Q: The target is a DUF3006 domain-containing protein from Proteocatella, possibly just one domain of it, and the design is an 89-residue minibinder.

Target sequence: MIKAVIDRFEGEYAVAEISCSEEIFFIDILNENFESLPCEGDVIAIESVNGALLSCKDGYLTDSAHELLGLLCRPVICVIQLCPEETGKRKERIDALASELFED

Starting binder: QSRLERRSHIQLIMIFIELVAYYRQQSKDPRVRAVLLRAKRRAIRLSARYRHGSPEERRVVREQMKGVMEYVLADVFPGRSDRLLDLLN

Co-folded model of the target and the binder:
């Protein structure tokens, strides 16, 4: 699976930031591809697209993974899970970093 | 030493990107949201240049990154920027 964070919504699309790569990039996910629409800041797990399982290895996506992720802007058969525990962990990590940065 | 002082410069840039994204998600003010989105996009481009740059380009990126942080902090978080800027030296 490949984890992403929902950055924002633009029209019929959720703009998701891929978190498994050492570089930041974004994909557009058609809103109708979600069983339950996420909120900004939610962590999602993209498990499969058109029956093909997605994975990344040590911060790298294969060419096939990039191609499959590129299909998500259209109606496709996919499995995307909301990750509420990971969403909560992200908030706690950011709150701790912000507290350390802005303490005065 | 704090956890932030143990971070590399690229890690600090990525932390700033996460902070900006998080605060944008919490804000309901369209002007603040637009400023933070623009800053996030700029910081992401700078992070890519940092990862792939020579030592000289990395120094240039750090100075440009400080400019982004100053702009955001002046408009959104006045008086709260000095620690992050110092850590990028």
């Amino acid at each position: 699976m490949i984890k992403a964070v929902i950055d924002r919504f633009e029209g019929e699309y959720a703009v998701a930031e891929i978190s498994c790569s050492e570089e930041i990039f974004f994909i557009d996910i058609l809103n109708e591809n979600f069983e339950s629409l996420p909120c900004e800041g939610d962590v999602i797990a993209i498990e499969s697209v058109n029956g093909a399982l997605l994975s990344c290895k040590d911060g790298y996506l294969t060419d096939s993974a990039h191609e499959l992720l590129g299909l998500l802007c259209r109606p496709v058969i996919c499995v995307i899970q909301l990750c509420p525990e990971e969403t909560g962990k992200r908030k706690e990590r950011i709150d701790a970093l912000a507290s350390e940065l802005f303490e005065d | 030493q704090s956890r932030l002082e143990r971070r590399s410069h690229i890690q600090l840039i990525m932390i700033f990107i996460e902070l900006v994204a998080y605060y944008r998600q919490q804000s309901k003010d369209p002007r603040v949201r637009a400023v933070l989105l623009r800053a996030k996009r700029r910081a992401i481009r700078l992070s890519a240049r940092y990862r792939h740059g020579s030592p000289e380009e990395r120094r240039v990126v750090r100075e440009q990154m400080k400019g982004v942080m100053e702009y955001v902090l002046a408009d959104v978080f006045p008086g709260r920027s000095d620690r992050l800027l110092d850590l990028l030296n």

What does the site look like?

A: On the target, a helix presents hydrophobic I94, L97 and L101 alongside basic R90, K91 and R93. Strands and loops add hydrophobic I24, F26 and F102, and acids such as D7, E23 and E40. The structures here are computed, so every effect on binding is a prediction rather than a measurement.

Q: What does the swap A21W do in the binder's first helix?

A: This mutant is expected to be a far weaker binder. A21 only grazes target R90, and with tryptophan the binder has no reliable placement. There is probably too little room for the bulky ring.

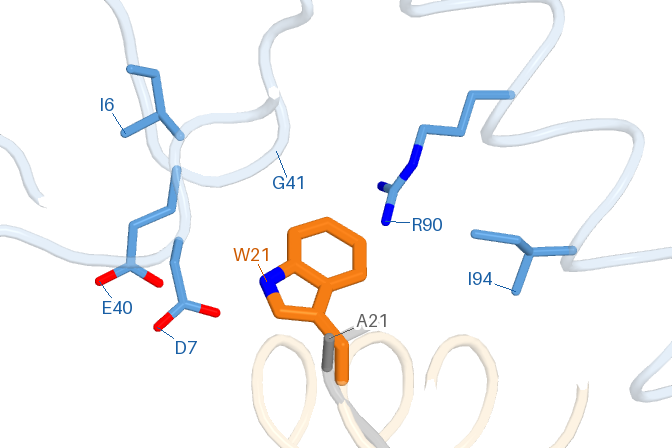
A21W near target D7, E40, R90 and I94, with the old side chain gray, the new one orange and target residues blue. These views use one predicted model apiece and draw its polar contacts as dashes; only those that persist from model to model count as bonds in the text.

Q: And Q25N, a turn further along?

A: Predicted affinity is lower. Q25 rests against target E40 and G41 and hydrogen-bonds to target R90. Asparagine, one carbon shorter, keeps only the E40 contact, suggesting that reach matters. Binder L4 also loses its backbone hydrogen bond to target E100.

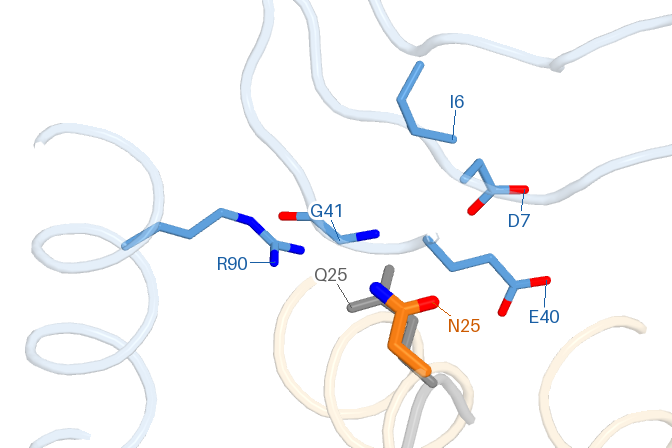
Q25N with target E40, G41 and R90.

Q: How does R51Y fare in the second helix?

A: It is strongly disfavored by the calculation. R51 hydrogen-bonds to the backbone of target E22 and lies against target E23. The mutant has no dependable bound arrangement, so its contacts cannot tell us why.

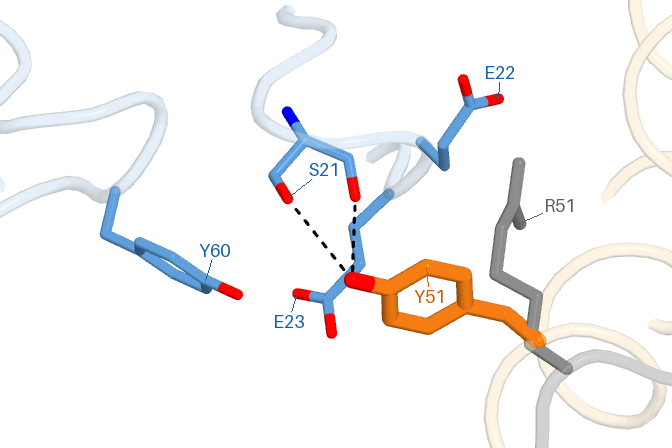
R51Y with target E22, E23 and Y60.

Q: What about its neighbor, with H52S?

A: That is predicted to be harmless, though no gain. H52 hydrogen-bonds to target E23, whereas serine makes no lasting contact, so that bond appears dispensable.

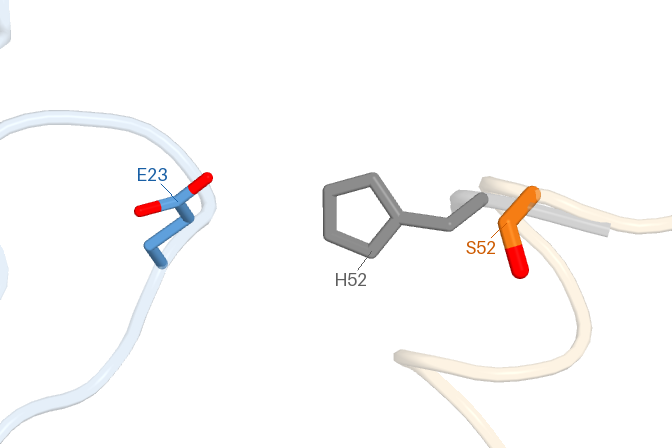
H52S beside target E23.

Q: Back in the first helix, what comes of E18Y?

A: The modelled interface deteriorates sharply. E18 forms a salt bridge with target R93 and touches target I94, while the mutant finds no convincing docking position. Losing the charge, adding a ring, or both could be responsible.

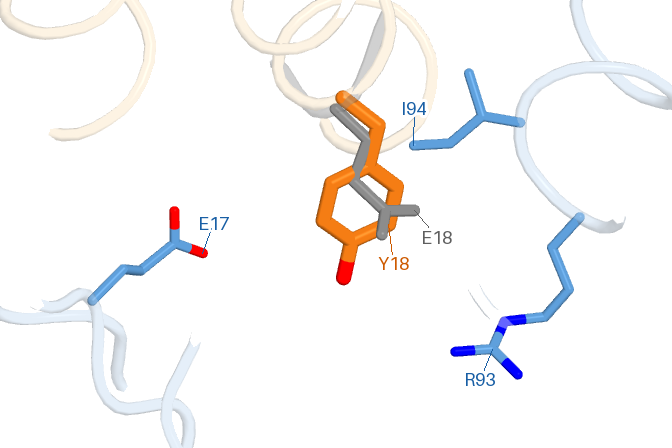
E18Y with target E17, R93 and I94.

Q: What happens with R51I?

A: Predicted affinity is about the same, so the start remains the running best. Isoleucine gives up arginine's hydrogen bond and only brushes target E22. Losing that bond is therefore unlikely to explain the tyrosine result, which may instead reflect the ring's shape.

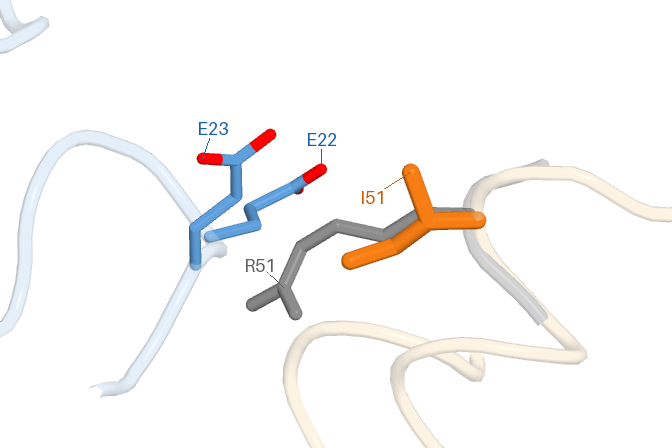
R51I beside target E22 and E23.

Q: And D82L, in the loop before the fourth helix?

A: This mutant is expected to be a stronger binder and becomes the running best. D82 has no stable partner, but leucine nestles against target L101 and F102, plausibly covering hydrophobic surface that suits an acid poorly.

Binder R83 also gains a backbone-to-backbone hydrogen bond with target L101, while binder D86 ends up near the like-charged target E103. Three contacts disappear: binder L4's hydrogen bond to target E100, binder K40's salt bridge with target E17, and binder L73's packing against target F102.

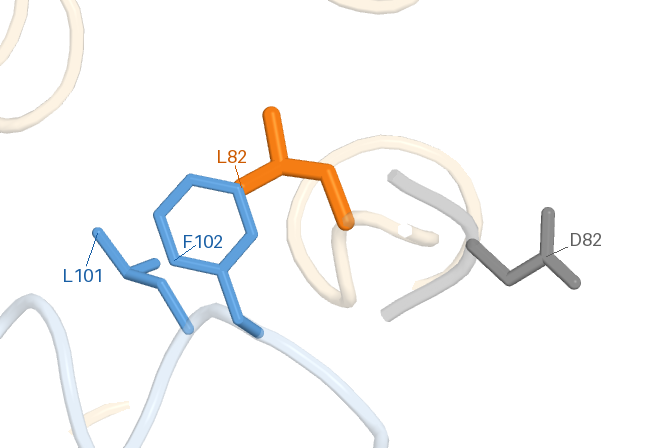
D82L with target L101 and F102, the old binder laid onto the new pose.

Q: With L82 in place, what does K40H do in the second helix?

A: Predicted affinity is much higher, and the running best now carries both swaps. K40 forms a salt bridge with target D7, whereas histidine only skims target D7 and F26. However, binder R24 gains a salt bridge with D7 and a hydrogen bond to its backbone, and binder Q25 hydrogen-bonds to D7 too. Removing lysine may free this acid for a richer network with the first helix.

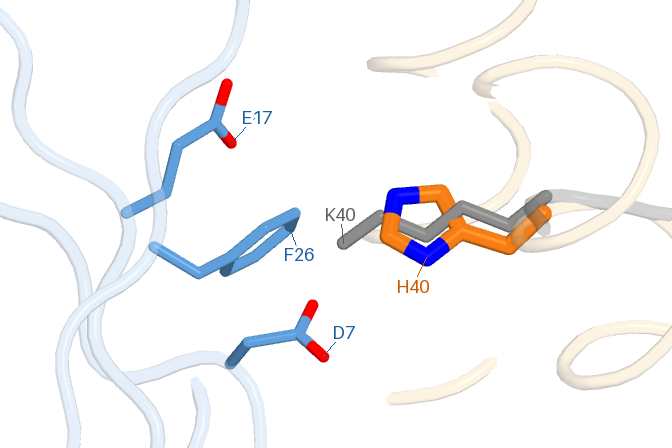
K40H with target D7, E17 and F26.

Q: What about S81T, in the loop beside binder L82?

A: The calculation is indifferent to it. Both residues make a backbone-to-backbone hydrogen bond with target E103, which needs no particular side chain. Serine's additional packing there is lost without evident cost.

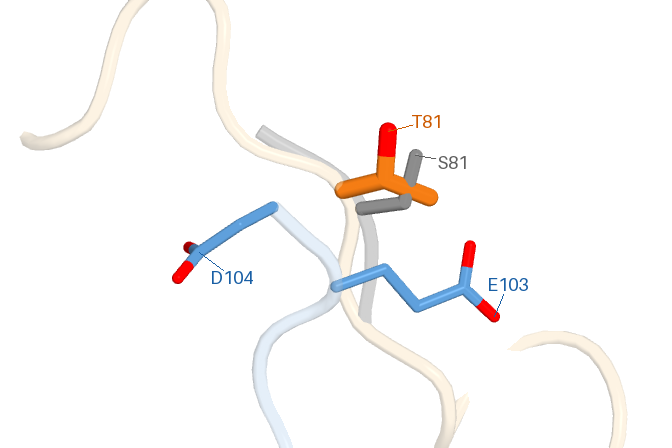
S81T near target E103 and D104.

Q: How does Y23F do in the first helix?

A: This mutant is expected to bind about as well as the running best. Y23 lightly touches target A98 and F102. Without the hydroxyl, the ring sits more firmly against F102, but brings no clear benefit.

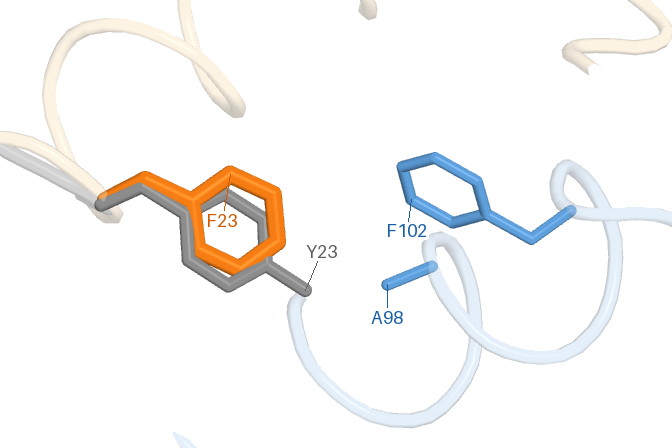
Y23F with target A98 and F102.

Q: And L37F, in the second helix?

A: The modelled interface is no better or worse overall. Leucine scarcely reaches target R8, while phenylalanine leans on it, and binder Q25 gains contact with target G41. Binder R41 loses both its unfavorable closeness to target R8 and its salt bridge with target E10, so the changes may cancel.

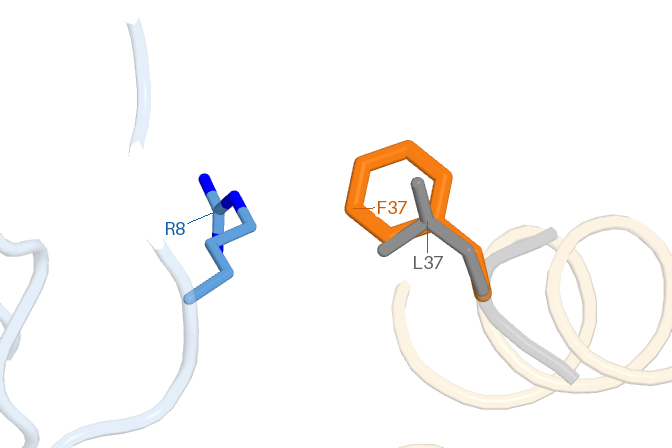
L37F beside target R8.

Q: What does S47A do in that same helix?

A: Predicted affinity hardly moves. Serine makes a glancing contact with target I24 and alanine has no persistent one, so little seems to be at stake.

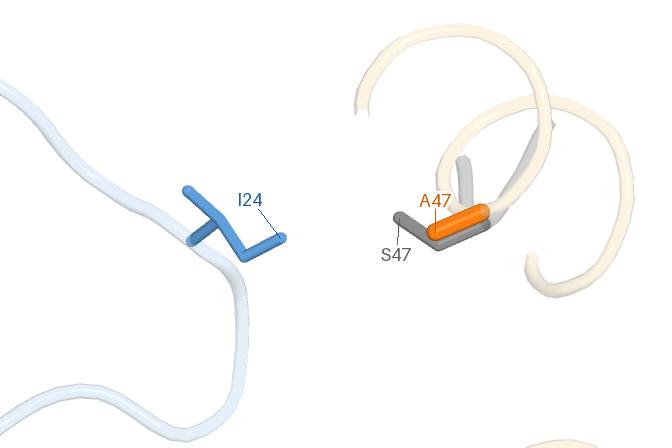
S47A near target I24.

Q: And E57Q, in the third helix?

A: It is predicted to be neutral. Neither residue consistently meets the target, which probably explains why the charge matters little.

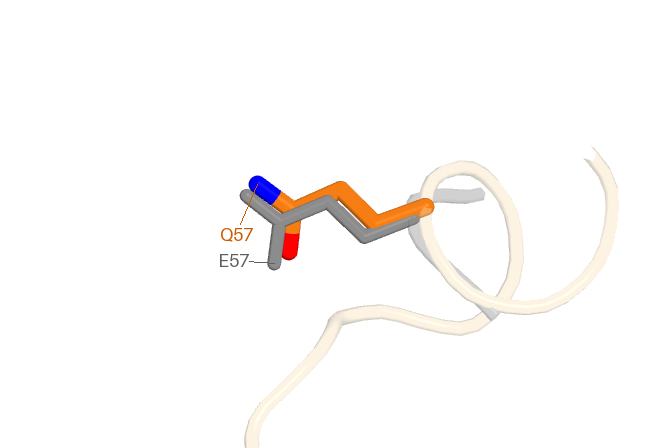
E57Q, with no target residue close enough to be drawn.

Q: What follows from reversing a loop charge with R80E?

A: The calculation neither favors nor disfavors it. Both side chains lie against target F102, suggesting that this contact does not depend on charge.

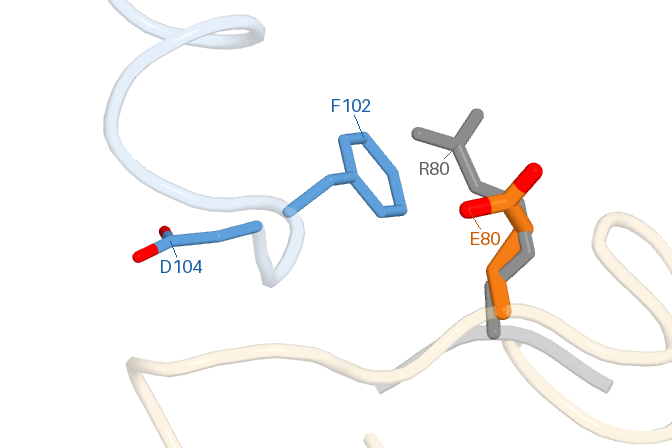
R80E with target F102 and D104.

Q: How about R83Y, in the fourth helix?

A: The modelled interface holds steady. Like arginine, tyrosine contacts target L101 and E103 and keeps the main-chain hydrogen bond with L101. The ring appears to add nothing.

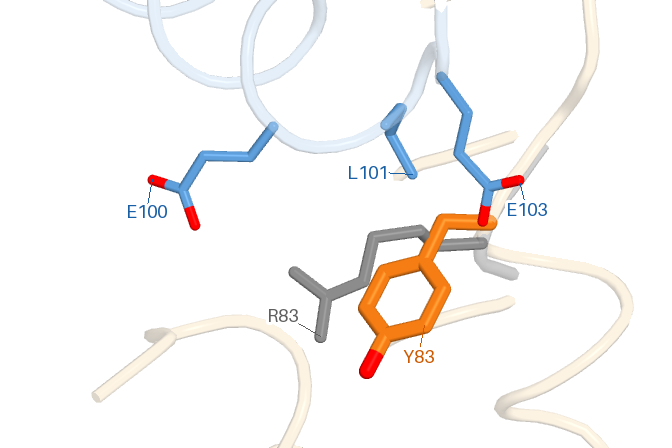
R83Y with target E100, L101 and E103.

Q: What does R80H do?

A: It is predicted to be harmless, leaving the running best unchanged. Histidine takes over arginine's contact with target F102, so this loop position accommodates three quite different side chains.

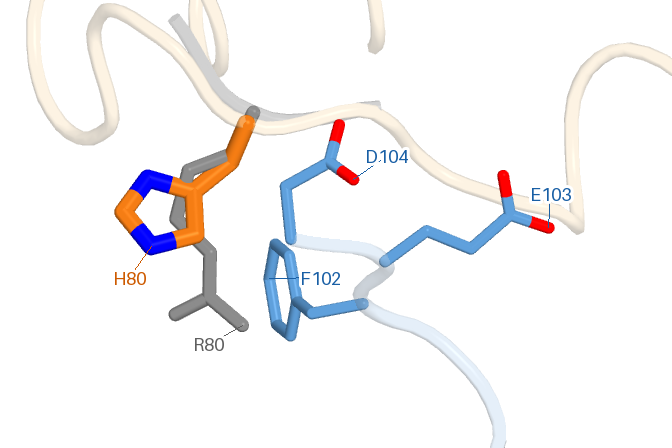
R80H near target F102, E103 and D104.

Q: And Y22I, in the first helix?

A: That swap is predicted to be very harmful. Y22 lies across target K91 and I94, while isoleucine contacts target R90 and I94. Further away, binder I17 loses contact with target I24, and binder R51 with target E23. The broad ring may help seat the whole binder in a way that a shorter, branched side chain cannot.

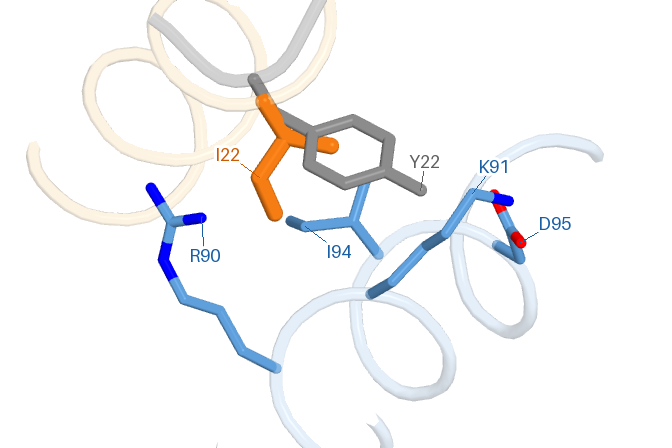
Y22I with target R90, K91, I94 and D95.

Q: Which design comes out best overall?

A: The one carrying D82L and K40H, which is expected to be a far stronger binder than the start and has a confidently modelled interface.

Final binder: QSRLERRSHIQLIMIFIELVAYYRQQSKDPRVRAVLLRAHRRAIRLSARYRHGSPEERRVVREQMKGVMEYVLADVFPGRSLRLLDLLN

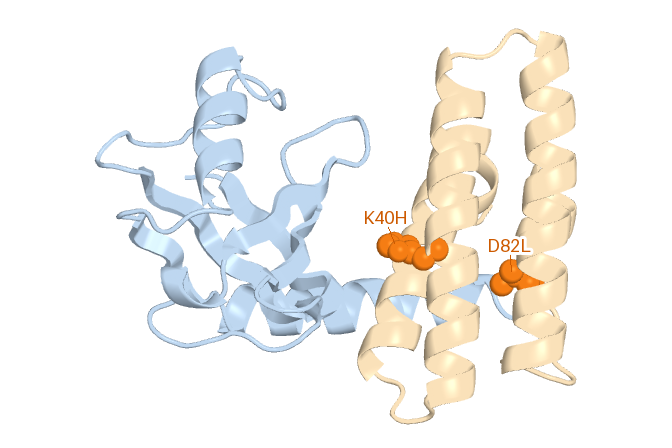
The final complex, with the target pale blue, the binder pale orange and the changed side chains, H40 and L82, as orange spheres.

Q: So what does this target want from a binder?

A: Along the binder's first helix, the predictions favor an acid at 18 for target R93, a small residue at 21, tyrosine at 22 against target K91 and I94, and glutamine's reach at 25. They also favor a hydrophobic side chain at binder 82 against target L101 and F102, and histidine over lysine at binder 40, apparently leaving target D7 to binder R24 and Q25. Binder M14, I15, I17, L19 and I44 supply further hydrophobic contacts, though no swap tests them.

The predictions argue against large aromatics at binder 18, 21 and 51, and against shortening 22 or 25. The swaps at binder 23, 37, 47, 52, 57, 80, 81 and 83 are tolerated, but offer no predicted gain.